The target is the PTS sugar transporter subunit IIB from Mediterraneibacter.

Target sequence: MQGRPVKILIACGSGIATSTLAAQGVREICEERGIEAVIQKSNMSEVMSKASQVDIVFTTNMYREELPVPLMSVTALITGIGEEAVKKKCGDLLEEVASKI

Starting antibody Fv, with each chain numbered sequentially (H: marks heavy-chain residues, L: light-chain residues, and target residues have no prefix): VH: DVQLQESGPSLVKPSQTLSLTCSVTGDSITLGFWSWIRKFPGNRLEYMGYVLRKGRKGYNPSLKSRISITRDTSKNQYYLDLNSVTTEDTATYYCANLEYGYWGQGTLVTVSA VL: DIVLTQSPATLSVTPGNSVSLSCRASQSVHDDLHWYQQKSHESPRLLIKAASTLASGIPSRFSGSGSGTDFTLSINSVETEDFGMYFCQQSYDVNFTFGGGTKLEIK

Backbone model:
């Protein structure tokens, strides 16, 4: 199906557990969808420089700059509010990205 | 003001289950990140795991077969169950919300025959 | 597991002097490194989050620096209330880990 693992960047502002929990949530979605992925984390200031090295960026903060790859908020994976809708959207986007690599 | 308070037995026999309660006042546990951490003799801290809203939880792999963290939002409490304890489980146990730096006062649990 | 190694194990200082405490990670944890203080018979108290951000209510004599694998907690002009244990903690990986601690004691 996919030729290589999807390269995922998880970007968060600050917080002791937020980026770690977001990464865990995305990893679980990948596992449920059968998507191989490699996940790395960064702070928000590094997003632009690292975006060219990955296939997709997920954030838990507002990011307004255009990126060369798809960008999606996954804040709902932390708060639980609207989580099922975000899980579906996240998984669908990951499947789309995986089909193009 | 948010306060966390551990309660439970101070002495547990080997092979039994260690069960602790964290009572939270000043905030609802319905939302947020609620953890258990323990400190062994010699000042080594070990993160044990967490429970989050909607039953999302995560456990330290070294404990995964023995640990359960659950919650009861109607009592505003969350719980630690650690099965099959040995003397190596003797420690001070803390409940905590690490996102905001809230910790209980800690409770010493001794595992001894 | 990501191992955090703190040095020195014990640091003796005369109040009024400044000190630096080291935390080294076995792999990069980026900025996801936090510092706690624990005094005798007390619970840990968050001092610094995300390597360098001072936690609410913490005196400005505390500061943190570093990224990746090497981190430093600095205390300018140590006060008598600062004696106790200091721990670093990483949250880069979901299996959070703590350093072994540094004891800050009166010289």
């Amino acid at each position: 199906m996919q030729g290589r693992p999807v390269k995922i960047l998880i970007a968060c502002g600050s917080g002791i557990a937020t980026s770690t929990l977001a990464a865990q949530g995305v990893r679980e979605i990948c596992e449920e969808r059968g998507i191989e992925a490699v996940i790395q984390k960064s702070n928000m200031s590094e997003v632009m420089s690292k975006a060219s090295q990955v296939d997709i960026v997920f954030t838990t903060n507002m990011y307004r700059e255009e990126l060369p790859v798809p960008l999606m908020s996954v804040t709902a994976l932390i708060t639980g509010i609207g989580e099922e809708a975000v899980k579906k959207k996240c998984g669908d986007l990951l499947e789309e990205v995986a089909s193009k690599i | 003001d948010v306060q966390l308070q551990e309660s439970g037995p101070s002495l547990v026999k080997p092979s039994q289950t260690l069960s602790l309660t964290c009572s939270v006042t000043g905030d609802s546990i319905t939302l947020g990140f609620w953890s258990w951490i323990r400190k062994f003799p010699g000042n080594r801290l070990e993160y044990m795991g967490y429970v989050l809203r909607k039953g999302r939880k995560g456990y330290n792999p070294s404990l995964k077969s023995r640990i359960s963290i659950t919650r009861d939002t109607s009592k505003n409490q969350y719980y630690l169950d650690l099965n099959s304890v040995t003397t190596e489980d003797t420690a001070t146990y803390y409940c905590a919300n690490l996102e905001y730096g809230y910790w209980g006062q800690g409770t010493l649990v001794t595992v001894s025959a | 597991d990501i191992v955090l190694t703190q040095s020195p194990a014990t640091l003796s200082v005369t109040p009024g002097n400044s000190v630096s405490l080291s935390c080294r990670a076995s792999q990069s944890v980026h900025d996801d490194l936090h510092w706690y203080q624990q005094k005798s018979h007390e619970s840990p108290r968050l001092l610094i989050k995300a390597a360098s951000t001072l936690a609410s209510g913490i005196p400005s004599r505390f500061s943190g620096s570093g990224s990746g694998t090497d981190f430093t907690l600095s205390i300018n002009s140590v006060e008598t209330e600062d004696f106790g244990m200091y721990f670093c903690q990483q949250s880069y990986d979901v299996n959070f880990t703590f350093g072994g601690g540094t004891k800050l004691e009166i010289k």

All structures and binding effects described here are computed predictions rather than measurements.

The first variant combines H:Leu98Glu in CDR-H3 with L:Lys49Arg in the framework. Both original residues only graze Ile16. As a result of the pair, predicted affinity is neither gained nor lost, and the starting design remains the current lead. L:Arg49 lies more firmly against Ile16 and H:Glu98 brushes Ile16 and Ala17, but H:Glu99 loses its hydrogen bond to the Ala17 backbone. These changes may cancel.

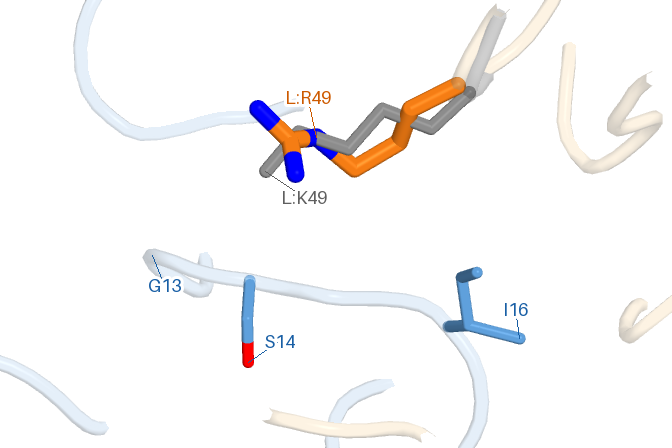
L:Lys49Arg near Gly13, Ser14 and Ile16, with the old side chain gray and overlaid on the new pose, the new one orange and target residues blue. Each close-up shows one of several predicted models, with close polar atoms joined by dashes; only those that persist from model to model count as bonds in the text.

Next, H:Arg56Phe replaces a CDR-H2 residue hydrogen-bonded to the Leu77 backbone, and L:Tyr92Pro replaces a CDR-L3 residue that rests on Lys41 and bonds to it through its backbone. The predicted effect on binding, judged against the current lead, is a large reduction. No reliable pose emerges. Phenylalanine lacks arginine's hydrogen-bond donors and proline constrains the backbone, so either could be responsible.

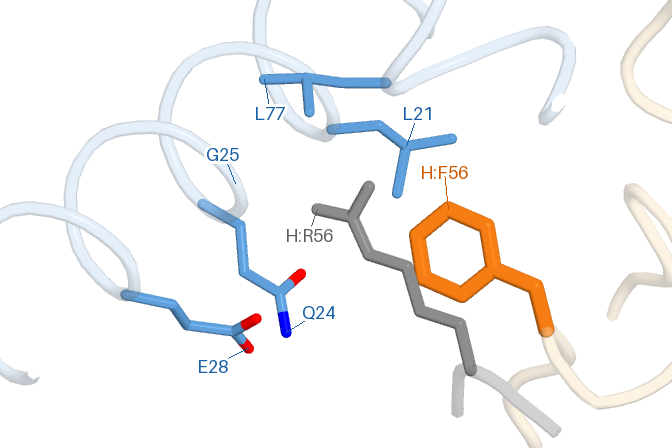
H:Arg56Phe shown with Leu21, Gln24, Gly25, Glu28 and Leu77.

H:Tyr50Val, L:Asp32Leu and L:Ser91Ala follow together. H:Tyr50 in CDR-H2 skims Leu21 and Gln24, and L:Asp32 in CDR-L1 forms a salt bridge with Lys41. L:Ser91 in CDR-L3 touches Ile16, hydrogen-bonds to its backbone, and uses its own backbone to bond with Thr20 and Lys41. Due to these substitutions, the modelled interaction is severely undermined, and the binder cannot be placed with confidence. Removing the charge that pairs with Lys41 is a plausible cause, though the serine hydroxyl and tyrosine ring go too.

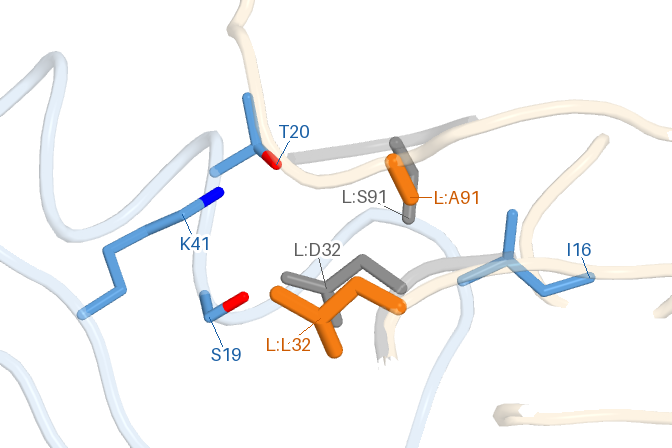
L:Ser91Ala and L:Asp32Leu, overlaid on the current lead's pose, with Ile16, Ser19, Thr20 and Lys41.

L:His30Thr changes a CDR-L1 residue that contacts Ser42 and hydrogen-bonds to Glu46, while L:Tyr92Trp enlarges the ring beside Lys41. Predicted affinity is essentially unchanged as a result, and the current lead stays. L:Thr30 makes no consistent contact, and L:Trp92 lies against Arg27. The histidine's contacts appear dispensable, unless the indole's contact with arginine compensates for them.

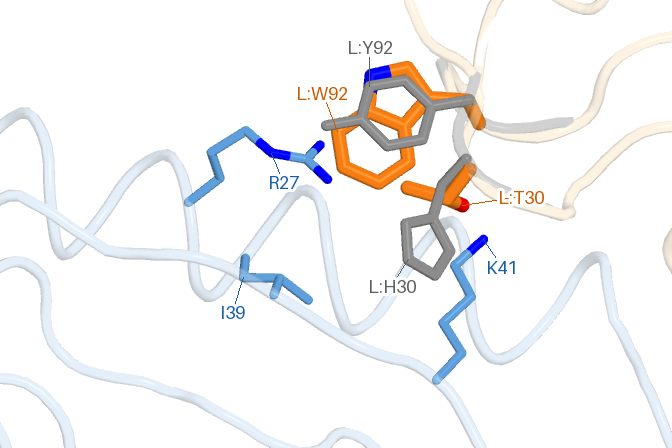
L:Tyr92Trp and L:His30Thr with Arg27, Ile39 and Lys41, the old binder overlaid on the new pose.

The next variant pairs H:Leu31Asn in CDR-H1 with H:Glu99Asp in CDR-H3. The leucine grazes Thr79; the glutamate touches Gly15 and hydrogen-bonds to Thr18 and the Ala17 backbone. The computed effect on binding is an improvement, and both substitutions enter the current lead. H:Asp99 nestles against Gly15, Ala17 and Thr18, bonding to the backbone of Ile16, Ala17 and Thr18 as well as the Thr18 side chain. H:Asn31 has no stable contact, and L:Ser91 lets go of Ile16.

Ile16 begins a helix, and the exposed backbone NH groups at a helix's start are natural partners for a carboxylate. The shorter acid probably fits them better, although it is not tested alone.

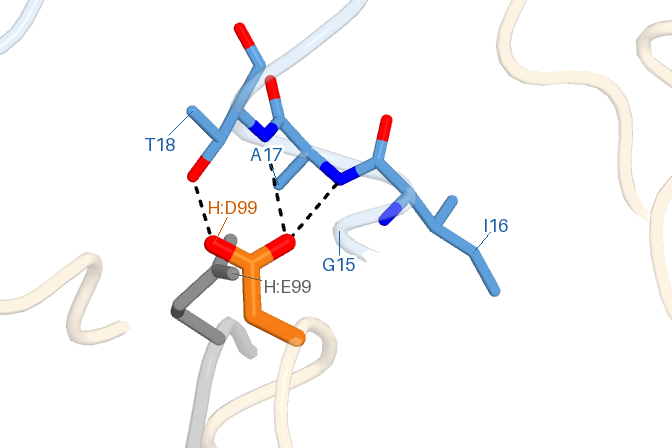
H:Glu99Asp beside Gly15, Ile16, Ala17 and Thr18.

H:Tyr50His and H:Arg53His both alter CDR-H2. The tyrosine brushes Leu21, while the arginine now contacts Thr79 and Ile81 and hydrogen-bonds to the Thr79 backbone. The pair leaves the predicted interaction undisturbed and is not kept. H:His50 still brushes Leu21, and H:His53 retains only contact with Thr79. L:Leu46 leaves Ile16, but H:Leu52 meets Ile78, H:Arg56 meets Gly80, and H:Asp99 adds a backbone-to-backbone bond with Ile16, perhaps balancing the losses.

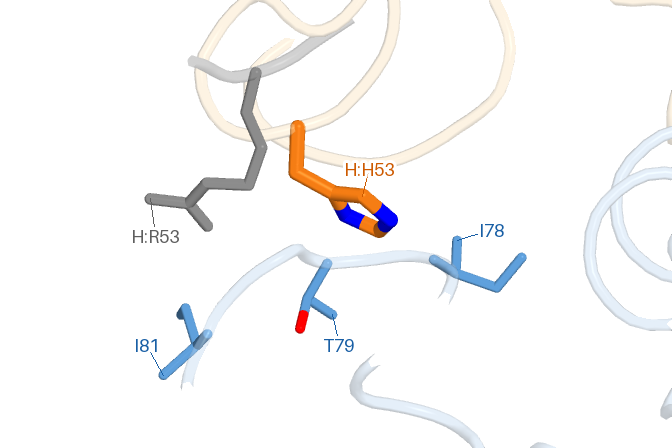
H:Arg53His near Ile78, Thr79 and Ile81.

H:Phe33Tyr adds a hydroxyl to the CDR-H1 ring covering Ala17 and Leu21, and L:Lys49Tyr replaces a lysine now hydrogen-bonded to the Ser14 backbone. As a result, predicted affinity is lost. H:Tyr33 keeps only Ala17, and L:Tyr49 trades the hydrogen bond for contact with Ile16. H:Arg53 also stops resting on Thr79, and H:Arg56 loses a salt bridge with Glu83. The new rings may shift the binder enough to loosen CDR-H2.

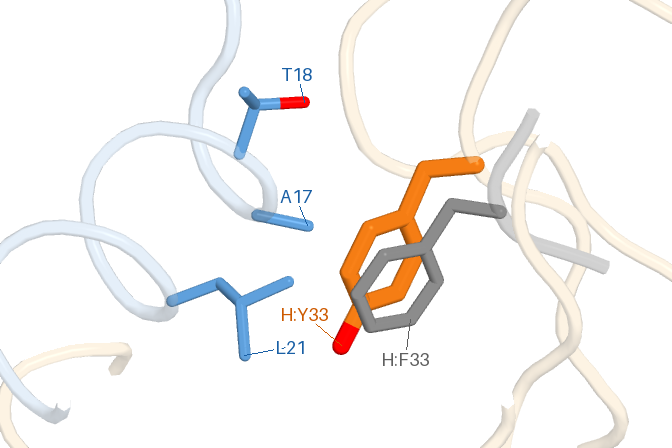
H:Phe33Tyr with Ala17, Thr18 and Leu21.

H:Arg53Leu comes with L:His34Trp and L:Ser91Gln. The arginine engages Thr79 and Ile81, the CDR-L1 histidine touches Ile16, and the serine's backbone bonds to Thr20 and Lys41. Against the current lead, the predicted effect is a reduction in binding. Both new light-chain residues preserve those contacts, while H:Leu53 touches Thr79 without a hydrogen bond. H:Phe33 slides from Leu21 to Thr18, H:Arg56 exchanges its Glu83 salt bridge for contact with Ile78 and Thr79, and L:Asp32 sits less closely against Lys41. Added bulk near Ile16 may be displacing the interface.

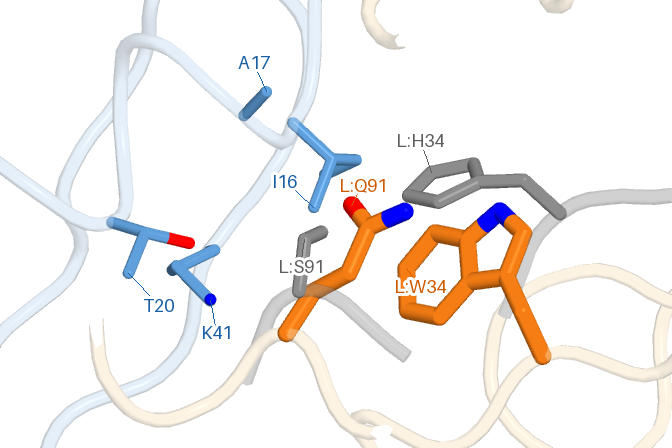
L:Ser91Gln and L:His34Trp around Ile16, Ala17, Thr20 and Lys41.

H:Asp99Val, L:His30Leu and L:Lys49His are tried together. The aspartate bonds to Ile16, Ala17 and Thr18, the histidine now only skims Ile39 and Gln40, and the lysine bonds to the Ser14 backbone. Due to this combination, the computed interaction is badly undermined, with no dependable binding pose. H:Asp99Val is the likeliest cause, since valine's side chain cannot accept hydrogen bonds from the helix and the other two positions have tolerated substitution.

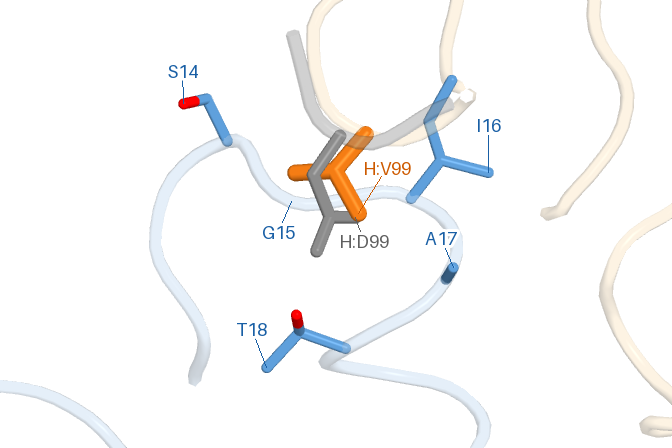
H:Asp99Val, overlaid on the current lead's pose, with Ser14, Gly15, Ile16, Ala17 and Thr18.

The next variant carries H:Phe33Val with two CDR-H2 substitutions, H:Leu52Tyr and H:Gly55Ile. The phenylalanine covers Ala17 and Leu21, the leucine grazes Leu21 and Ile78, and the glycine has no persistent contact. As a result of the three, predicted affinity is gained, and this becomes the current lead. H:Val33 still reaches Ala17 and Leu21, H:Tyr52 lies across Ile78 and Thr79, and H:Ile55 brushes Thr79. H:Tyr50 also settles onto Leu21. Moving bulk from H:33 to H:52 may cover this largely nonpolar patch better, but the individual contributions are unresolved.

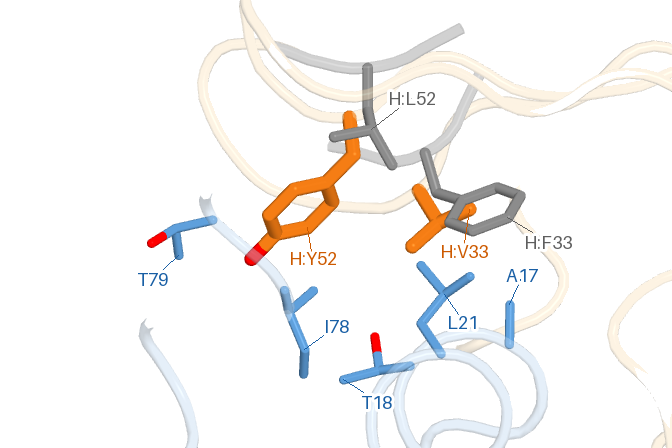
H:Phe33Val and H:Leu52Tyr with Ala17, Thr18, Leu21, Ile78 and Thr79.

L:Asp32Lys reverses the charge of the residue salt-bridged to Lys41, and L:Asp93Asn neutralizes a CDR-L3 residue that grazes Thr20. The effect on modelled binding is a large reduction. L:Lys32 still touches Lys41 but without the salt bridge, L:Asn93 still grazes Thr20, and H:Tyr52 gains contact with Leu21. Replacing an attractive charge pair with neighboring positive charges probably explains most of the loss.

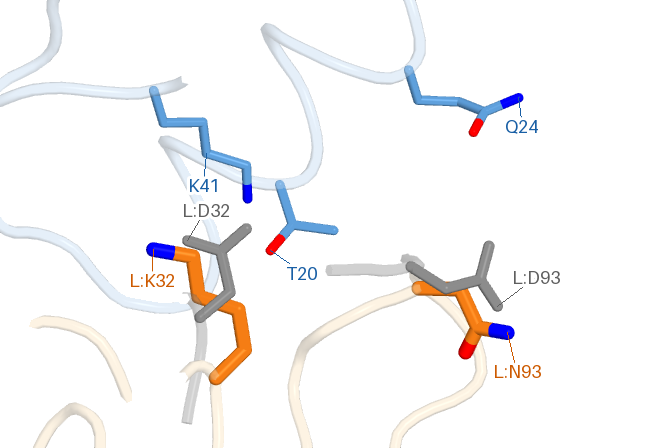
L:Asp32Lys and L:Asp93Asn with Thr20, Gln24 and Lys41.

H:Leu98Phe and L:Asp93Leu change residues in light contact with Ile16 and Thr20, respectively. The predicted interaction is undisturbed by them, and neither is carried forward. H:Phe98 presses against Ile16 while L:Leu46 loses it, L:Lys49 gains contact with Ser14, and L:Leu93 only skims Thr20 and Arg27. One hydrophobic contact seems to replace another, and the charge at L:93 appears unnecessary.

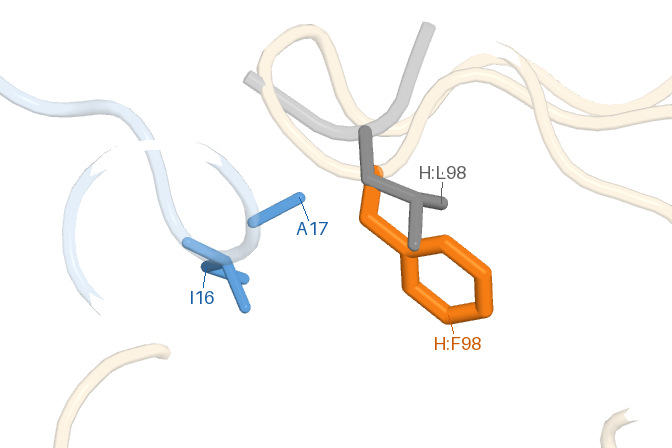
H:Leu98Phe beside Ile16 and Ala17.

H:Arg53Asn shortens a side chain that now simply rests on Thr79, and L:Val94Pro changes the CDR-L3 residue against Thr20 and Gln24. As a result, the model predicts a gain in affinity, and both join the current lead. H:Asn53 hydrogen-bonds to the Thr79 backbone and L:Pro94 keeps the valine's contacts, although L:Lys49 loses its bond to Ser14. A compact amide may hold that backbone at less cost in flexibility than arginine, and proline may steady CDR-L3. Either could supply the benefit.

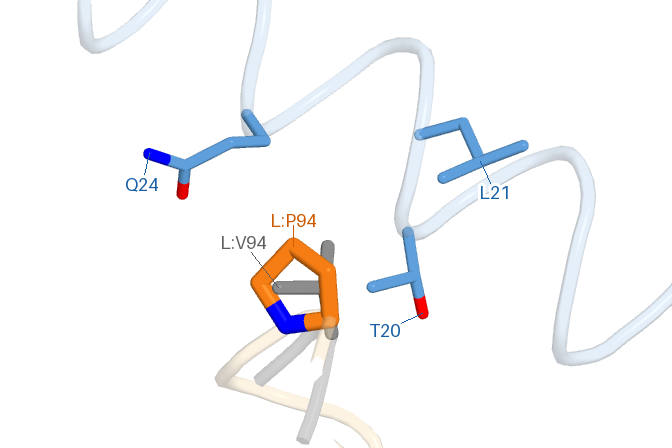
L:Val94Pro with Thr20, Leu21 and Gln24.

H:Val33Tyr is combined with L:Val29Ile and L:Asp93Thr. H:Val33 now touches only Ala17, L:Val29 in CDR-L1 has no regular target contact, and L:Asp93 grazes Thr20. Judged against the current lead, the predicted effect is neutral, so the variant is set aside. H:Tyr33 reaches Ala17, Thr18, Leu21 and Ile78 and bonds to the Ile78 backbone. The new light-chain residues behave like the old, while L:Lys49 loses contact with Ile16. The richer contacts do not explain the flat result. Since tyrosine at H:33 earlier accompanied a predicted loss, its effect may depend on its surroundings.

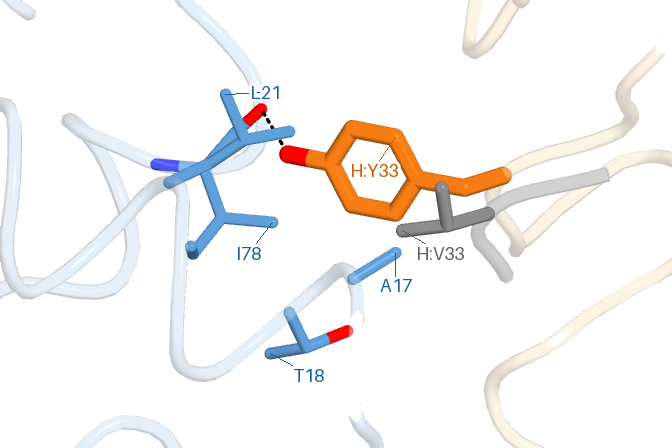
H:Val33Tyr among Ala17, Thr18, Leu21 and Ile78.

L:Ser91Leu and L:Phe96Glu both lie in CDR-L3, where the serine's backbone bonds to Thr20 and the phenylalanine covers Ala17 and Thr20. Due to the pair, the predicted interaction is strongly undermined. L:Leu91 keeps the backbone bond and adds contact with Ile16, and H:Val33 gains Thr18, but L:Glu96 makes no lasting contact. Exchanging a ring for a charge over the small, nonpolar Ala17 probably leaves a poorly filled gap, though crowding by the leucine may contribute.

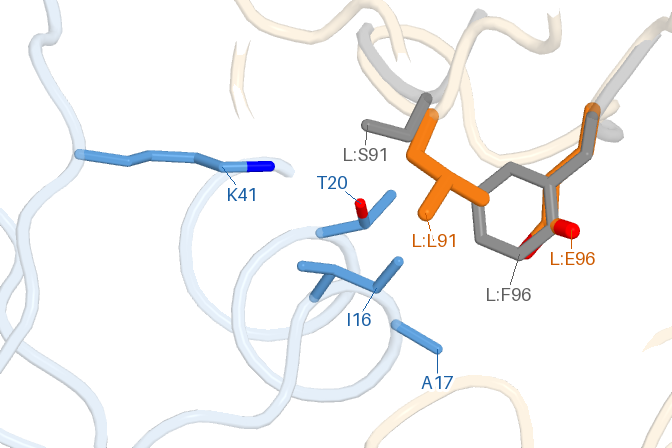
L:Ser91Leu and L:Phe96Glu with Ile16, Ala17, Thr20 and Lys41.

H:Asn53Ser and L:Asp32Leu replace the residues that bond to the Thr79 backbone and pair with Lys41, respectively. As a result, much predicted affinity is lost. H:Ser53 only brushes Thr79, and L:Leu32 touches Lys41 without a salt bridge. Every variant that removes L:Asp32 fares far worse, which points to its charge, although the lost hydrogen bond may matter too.

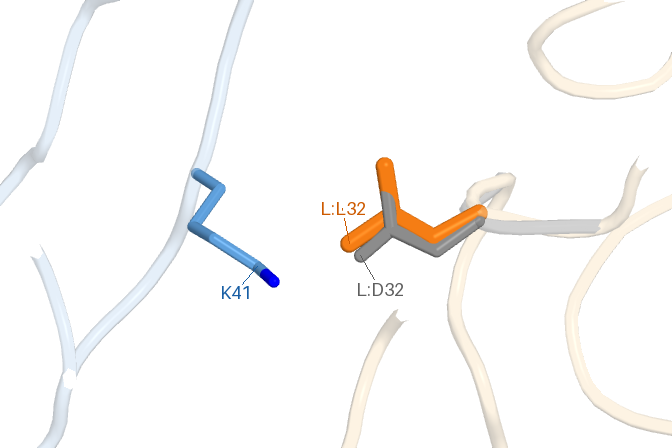
L:Asp32Leu beside Lys41, with the old binder overlaid on the new pose.

H:Val33Ser, L:Lys49Asp and L:Phe96Thr change residues that lie against Ala17, against Ile16, and across Ala17 and Thr20, respectively. The computed effect on binding is a large reduction. H:Ser33 and L:Asp49 keep only faint contact with their partners and L:Thr96 disengages, though H:Arg56 gains contact with Ile78. Smaller, more polar side chains probably leave the nonpolar start of the helix uncovered, consistent with the other variant lacking L:Phe96.

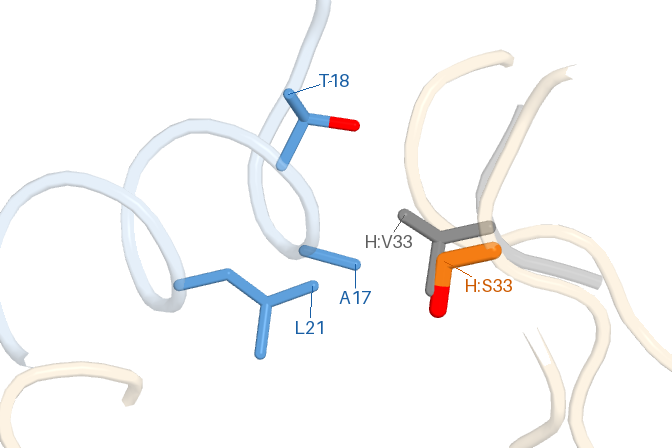
H:Val33Ser near Ala17, Thr18 and Leu21.

The best design overall carries H:Leu31Asn, H:Phe33Val, H:Leu52Tyr, H:Arg53Asn, H:Gly55Ile, H:Glu99Asp and L:Val94Pro. It is predicted to bind far better than the starting design, and its interface is modelled with confidence.

Final sequence: VH: DVQLQESGPSLVKPSQTLSLTCSVTGDSITNGVWSWIRKFPGNRLEYMGYVYNKIRKGYNPSLKSRISITRDTSKNQYYLDLNSVTTEDTATYYCANLDYGYWGQGTLVTVSA VL: DIVLTQSPATLSVTPGNSVSLSCRASQSVHDDLHWYQQKSHESPRLLIKAASTLASGIPSRFSGSGSGTDFTLSINSVETEDFGMYFCQQSYDPNFTFGGGTKLEIK

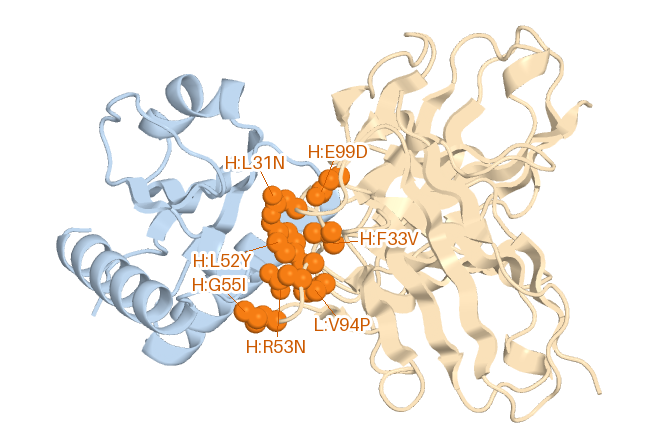
The whole final complex, with the target pale blue, the binder pale orange and side chains that differ from the start as orange spheres.

The predictions favor a binder with two acidic anchors: a short carboxylate at H:99 for the backbone of Ile16, Ala17 and Thr18, and aspartate at L:32 for Lys41. They also favor nonpolar cover along that helix, with phenylalanine at L:96 over Ala17 and Thr20, valine or, in some settings, tyrosine at H:33, and proline at L:94 against Thr20 and Gln24. In CDR-H2, the preferred arrangement places tyrosines at H:50 and H:52 against Leu21, Ile78 and Thr79, isoleucine at H:55 beside Gly80, asparagine at H:53 bonding to the Thr79 backbone, and arginine at H:56 engaging the Ile78 backbone and Glu83.

L:30, L:93 and H:98 appear tolerant, and extra contacts alone do not ensure better predicted binding. Because substitutions come in groups, individual roles remain inferences. The predictions argue most against removing either acidic anchor, placing a positive charge beside Lys41, or putting small polar or charged residues at L:96. They also suggest caution about replacing L:Ser91, or about introducing phenylalanine at H:56 together with proline at L:92.